Side-chain replacements in a minibinder against a PadR-like regulator

The site on this PadR-like family transcriptional regulator, from the Bacteroidota/Chlorobiota group, mixes hydrophobic side chains with lysines and arginines. A binder must cover the nonpolar surface while accommodating the charged groups around it.

Target sequence: MKNKGLGEFEELVLLAVCILKGEAYGINVKKEVEKHSGRSVLLGAVHITLYRLQDKGLLTSEMGGNTEKRGDRRKRLFEITTEGMKQLEAAQDVRQKMWSLIPQLNSGQ

Starting binder, 83 residues: GYEAMEAAVVKVLRDFDPEALFTSDQIDEIMEFFEAQLKNIAFLEEMIRQGREYKAQETDPDRIEQYKGMEEYLLRYLAEAKQ

Backbone model:
């Protein structure tokens, strides 16, 4: 029976934020999730998920520093919190535990 | 104006490759407008109505789930705005 603490899409978004460290703004997060999942990802879904995760205390955000590459506007950058990282690790631990219990993997065959 | 930005929000959120239509700065501006409208009942009702139309036309289960998540989020804001 599956634990419903962190949704699959939420987990992918959190992972993408971790991968993008320092560059995790909406369109980049969308691209990172698409790159690794092979899924079509709507920017609106990413945007709403980022703010939902922030509301849950799993992400923080702030307007990014000045970057001469952009010129005109700073972007809102997201970072994972300690609680967000704990929830990612907990979800992974559940999967790793269950994988380790699969009989074929434990039978040595 | 308001109507132009509302239409732009729909394009950015739903069915377009946003970088095919808008620069990165324009996307930021459009999303700031979207966030500023999260207490606007008429805006929320229109976003929900259009989102349901897009979802009804979608056949990819993963995309359907994304539309469902967006709808659920907007419905929470709508309920709060009506209280």
């Amino acid at each position: 029976m599956k634990n419903k603490g962190l949704g699959e899409f939420e987990e992918l978004v959190l992972l993408a934020v971790c991968i993008l460290k320092g560059e995790a703004y909406g369109i980049n997060v969308k691209k990172e999730v698409e790159k690794h999942s092979g899924r079509s990802v709507l920017l609106g879904a990413v945007h709403i998920t980022l703010y939902r995760l922030q509301d849950k205390g799993l992400l923080t955000s702030e307007m990014g520093g000045n970057t001469e590459k952009r010129g005109d506007r700073r972007k809102r950058l997201f970072e994972i919190t300690t609680e967000g990282m704990k929830q990612l690790e907990a979800a992974q631990d559940v999967r790793q535990k269950m994988w380790s219990l699969i009989p074929q993997l434990n039978s040595g065959q | 104006g308001y109507e132009a930005m509302e239409a732009a929000v729909v394009k950015v959120l739903r069915d377009f490759d946003p970088e095919a239509l808008f620069t990165s700065d324009q996307i930021d501006e459009i999303m700031e407008f979207f966030e500023a409208q999260l207490k606007n009942i008429a805006f929320l009702e229109e976003m929900i109505r259009q989102g349901r139309e897009y979802k009804a036309q979608e056949t990819d289960p993963d995309r359907i789930e994304q539309y469902k998540g967006m709808e659920e989020y907007l419905l929470r804001y709508l309920a709060e705005a009506k209280q």

All structures and binding effects described here are computed, not measured. Each design modifies the working design, meaning the best so far. Residues belong to the binder unless marked as the target's.

1. R63Y replaces a helix 4 arginine that hydrogen-bonds to target S40. The predicted verdict is an equivalent binder, and the starting sequence remains the working design. Tyrosine rests against the same serine, so packing may compensate for the hydrogen bond.

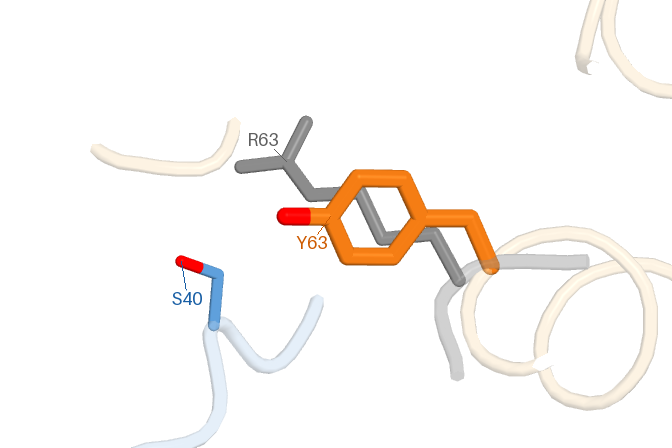
R63Y beside target S40, with the old side chain gray, the new one orange and target residues blue. In every panel, a dashed line is a polar contact in that particular model; the description keeps to bonds found in a majority of the models.

2. D25R replaces a helix 2 aspartate near the like-charged target D72. Alongside it, Q66V replaces a helix 4 glutamine that touches target A45 and hydrogen-bonds to the backbone of target S40 and L42. The predicted effect on binding is negative. R25 only grazes target R70, V66 contacts target L42, and D62 loses its salt bridge to target R39. Valine's inability to form side-chain hydrogen bonds is a plausible cause, though neither replacement is tested alone.

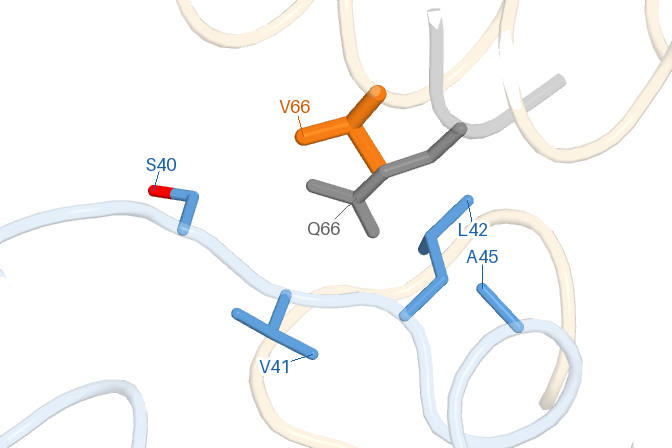
Q66V with target S40, V41, L42 and A45.

3. F16P changes a loop residue with no stable target contact, and D28E lengthens a helix 2 acid salt-bridged to target K75. This design is predicted to bind more tightly, and both replacements are carried forward. The P16 backbone hydrogen-bonds to target K30, while E28 lies against target K75 and D25 takes over the salt bridge. A stiffer loop, rearranged acids or both may be responsible.

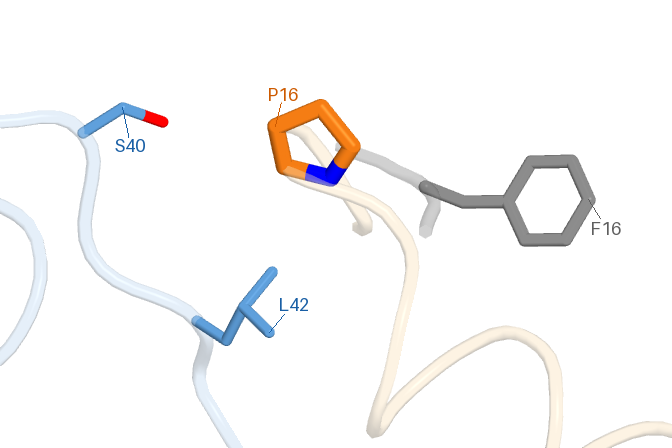
F16P near target S40 and L42, with the old binder overlaid on the new pose.

4. S24D replaces a helix 2 serine that skims target Y25, I27 and K75. The modelled grip is no tighter or looser than before, so serine stays. Aspartate hydrogen-bonds to target Y25 and packs against it and target I27. The cost of stripping water from a carboxylate may cancel these gains.

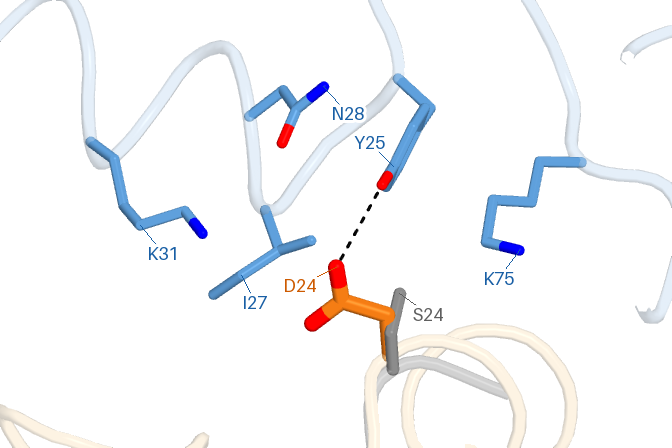
S24D with target Y25, I27, N28, K31 and K75.

5. D60N neutralizes a loop aspartate that has no lasting contact with the target. The computed verdict is an equivalent binder, and the replacement is dropped. Asparagine merely brushes target S40, suggesting a peripheral position, although some contacts rearrange elsewhere.

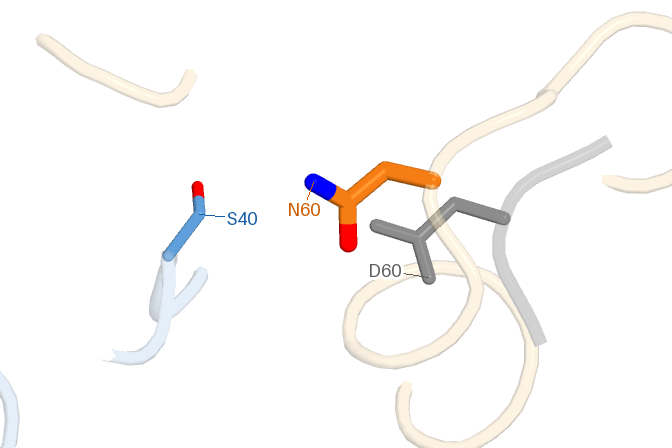
D60N beside target S40.

6. E19R reverses the charge of a loop glutamate that touches target I27 and pairs with target K31. S24W enlarges the serine lying near target Y25, I27 and K75. The predicted effect is strongly negative. No reliable pose emerges, so new contacts cannot be assigned. Repulsion from target lysines or crowding by tryptophan could contribute.

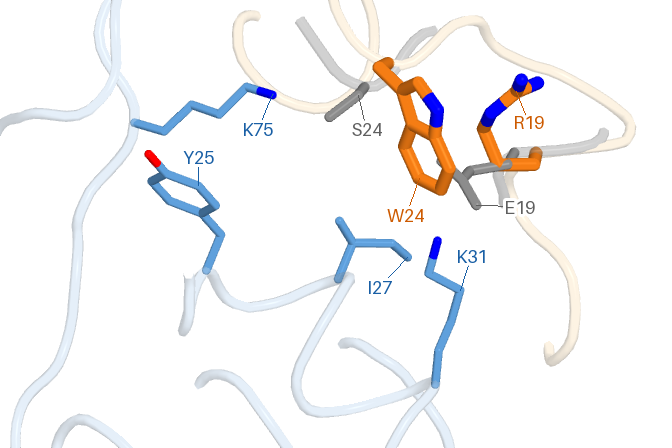
S24W and E19R with target Y25, I27, K31 and K75.

7. R14F replaces a helix 1 arginine in marginal contact with target L42. The variant is predicted to bind more tightly and becomes the working design. Phenylalanine's contact is just as marginal and does not explain the gain. The pose shifts, however: L13 meets target I48, P18 meets target L43 and binder I27 meets target I27, while P16 and P18 release target K30. The benefit may come indirectly from this hydrophobic packing.

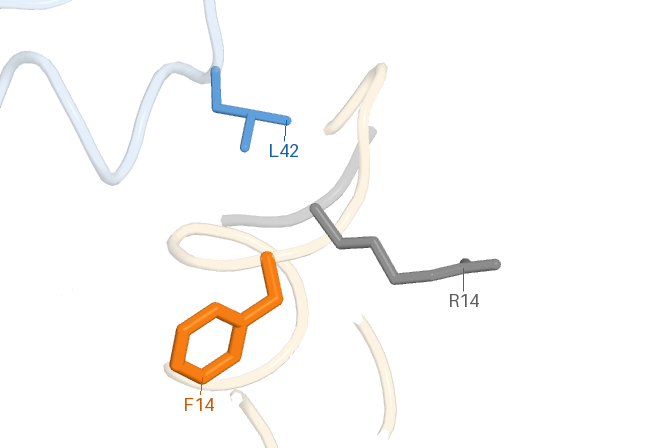
R14F beside target L42.

8. Y67L replaces a helix 4 tyrosine resting on target L42. The expected grip is unchanged, and tyrosine is retained. Leucine covers the same residue, which suggests that this contact does not need an aromatic ring.

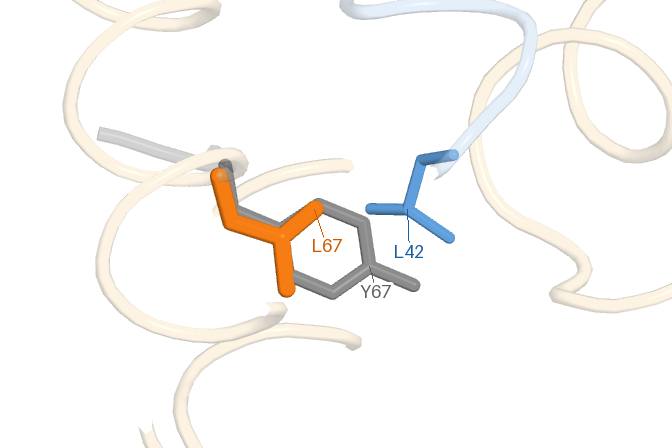
Y67L beside target L42.

9. L13Q replaces a helix 1 leucine that contacts target G44 and I48, and E19W removes the glutamate paired with target K31. The predicted verdict is an impaired binder. Q13 keeps a backbone hydrogen bond to target G44 but loses target I48. W19 lies against target I27, K30 and K31 without a salt bridge. Lost hydrophobic contact and lost charge pairing are both plausible causes.

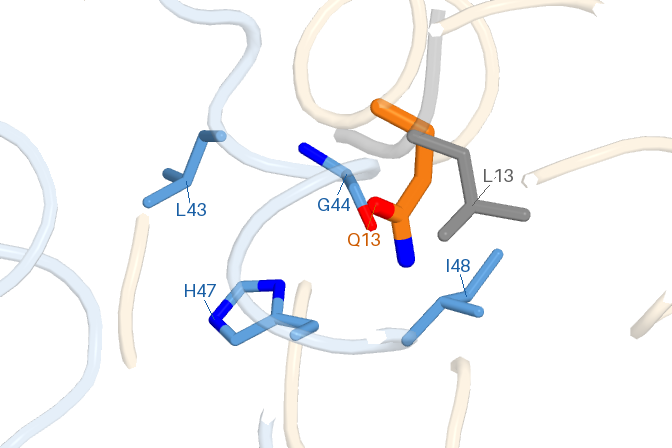
L13Q with target L43, G44, H47 and I48.

10. E35D shortens a helix 2 glutamate that touches target Y51 and forms a salt bridge with target R76. The computed effect is neutral, and the working design stands. Aspartate loses the bridge and scarcely reaches the tyrosine, implying that glutamate contributes little net benefit here.

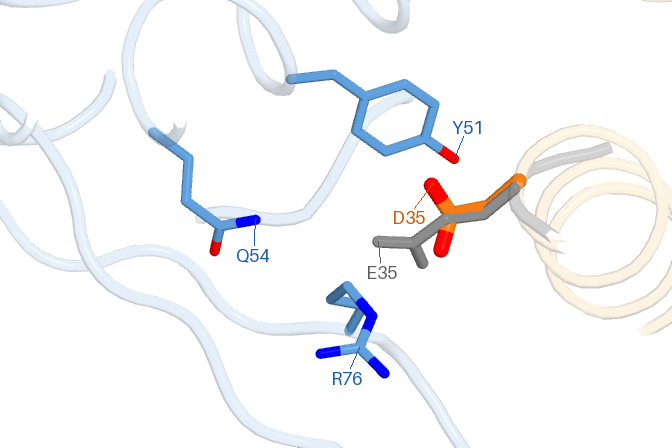
E35D with target Y51, Q54 and R76.

11. P18M replaces a loop proline seated on target L43. E28D shortens the glutamate that lies along target R74 and K75 and hydrogen-bonds to the backbone of target R76. The design is predicted to bind more loosely. M18 still touches target L43, while D28 loses the backbone bond and pairs with target K75 in place of D25. Reach at position 28 may matter, consistent with design 3, but a more flexible loop could also contribute.

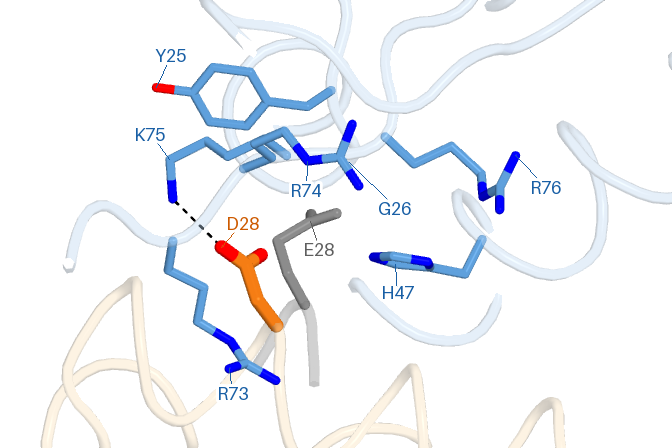
E28D amid target residues including R74, K75 and R76.

12. R63Y is tried again, now that the arginine touches target L42 as well as hydrogen-bonding to target S40. The modelled grip is about the same, and arginine stays. Tyrosine spreads over target S40, V41 and L42, apparently another even trade of hydrogen bonding for packing.

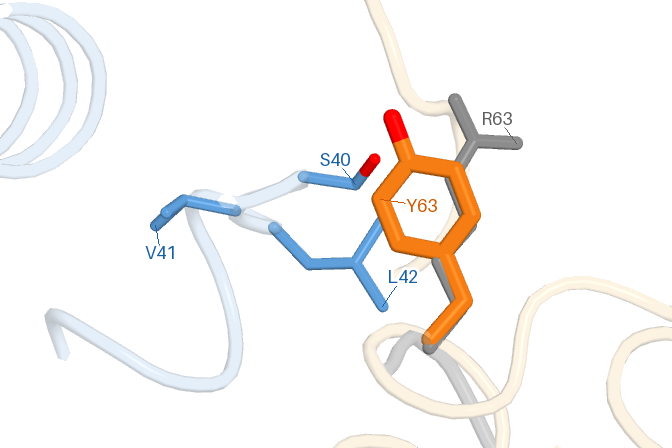
R63Y with target S40, V41 and L42.

13. E35L replaces the glutamate that contacts target Y51 and pairs with target R76. The predicted verdict is an improved binder, which becomes the working design. Leucine packs against both residues. Elsewhere, Q66 reaches target F9, binder R76 pairs with target D55, and the backbone bond to target G44 passes from L13 to V12. Since the two acids rank alike, nonpolar contact with the tyrosine ring and arginine stem probably suits this position better than charge does.

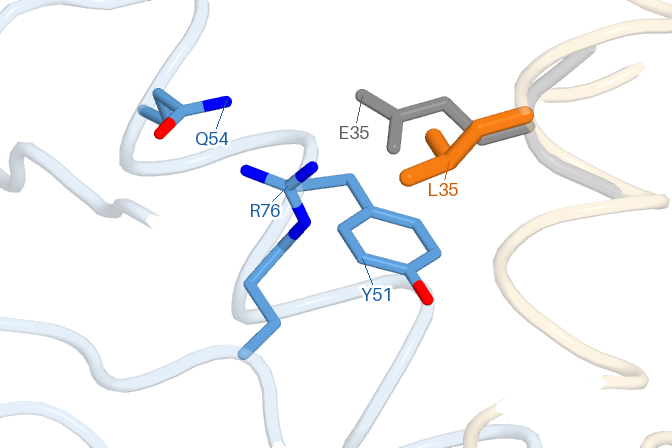
E35L with target Y51, Q54 and R76.

14. I27M replaces a helix 2 isoleucine that leans on target L43. The predicted effect is neutral, so isoleucine remains. Methionine preserves the contact and presumably offers comparable nonpolar surface.

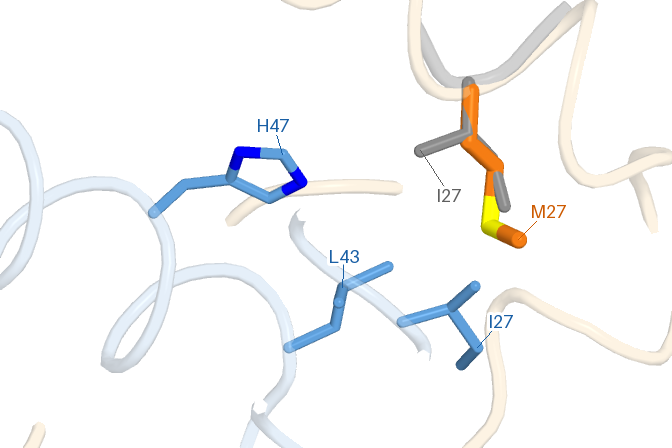
Binder I27M with target I27, L43 and H47.

15. E32D shortens a helix 2 acid that touches target M63 and pairs with target R76. Q66K replaces the glutamine hydrogen-bonded to the backbone of target S40 and L42. This design is expected to bind more loosely. D32 retains both contacts, whereas K66 still touches target F9 and A45 but loses the hydrogen bonds. As in design 2, the missing amide is a likely cause that is not isolated.

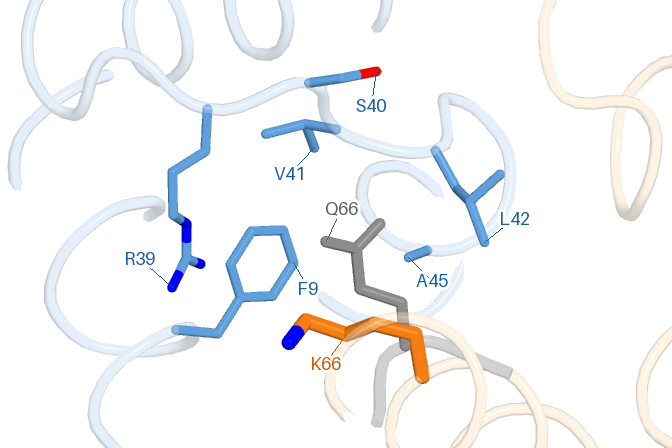
Q66K amid target residues including F9, S40, L42 and A45.

16. I27V trims the isoleucine adjoining target L43. The predicted grip is neither tighter nor looser, and the replacement is not kept. Valine touches target I27 and L43. Together with methionine, it suggests tolerance for nonpolar side chains of varying size.

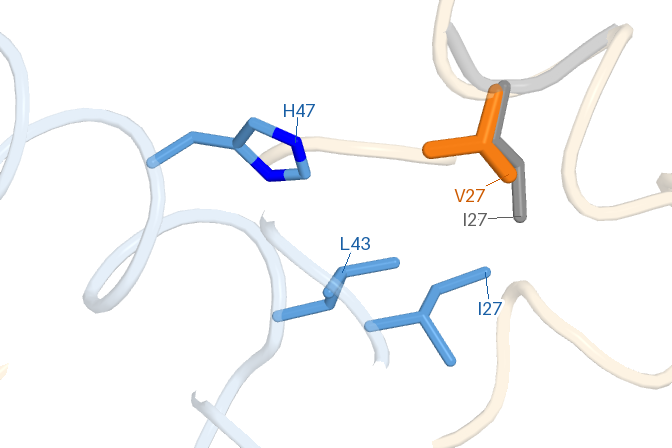
Binder I27V with target I27, L43 and H47.

17. Y67R and R76A alter helix 4, where the tyrosine covers target L42 and the arginine pairs with target D55. The computed verdict is an impaired binder. R67 makes no persistent contact, and A76 only grazes target R52. Uncovering the leucine, removing the salt bridge or both may account for the decline.

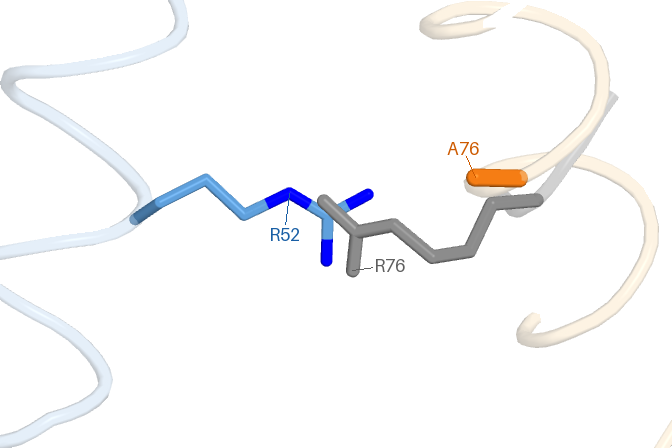
Binder R76A near target R52, with the old binder overlaid on the new pose.

Design 13 is the best overall, carrying R14F, F16P, D28E and E35L. It is predicted to bind far better than the start, and its interface is modelled with confidence.

Final sequence: GYEAMEAAVVKVLFDPDPEALFTSDQIEEIMEFFLAQLKNIAFLEEMIRQGREYKAQETDPDRIEQYKGMEEYLLRYLAEAKQ

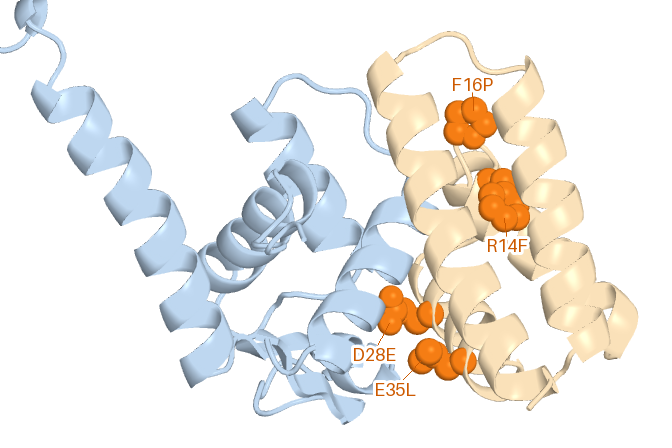
The final complex, with the target pale blue, the binder pale orange and side chains that differ from the start as orange spheres.

The predictions favor a binder that covers the target's hydrophobic residues with largely nonpolar side chains. L13, F34, M70 and Y73 surround target I48, while M31 and L35 lie on target Y51, P18 and I27 on target L43, and Y67 on target L42. Leucine is preferred to either acid at position 35. Position 27 accepts isoleucine, methionine or valine, and position 67 tyrosine or leucine. Phenylalanine is favored over arginine at position 14, probably indirectly.

Around this core, the models favor polar groups matched to their partners: Q66 and E28 for hydrogen bonds to the target backbone, acids at 25 and 32 facing target K75 and R76, and binder R76 facing target D55. These preferences, like that for P16, rest on paired replacements and are less certain. Added contacts at positions 24 and 63 bring no predicted gain.

With the same caveat about pairing, the predictions argue against replacing Q66 or P18, shortening E28, removing binder R76, putting glutamine at 13 or arginine at 25 or 67, exchanging E19 for a basic or bulky residue, and placing tryptophan at 24.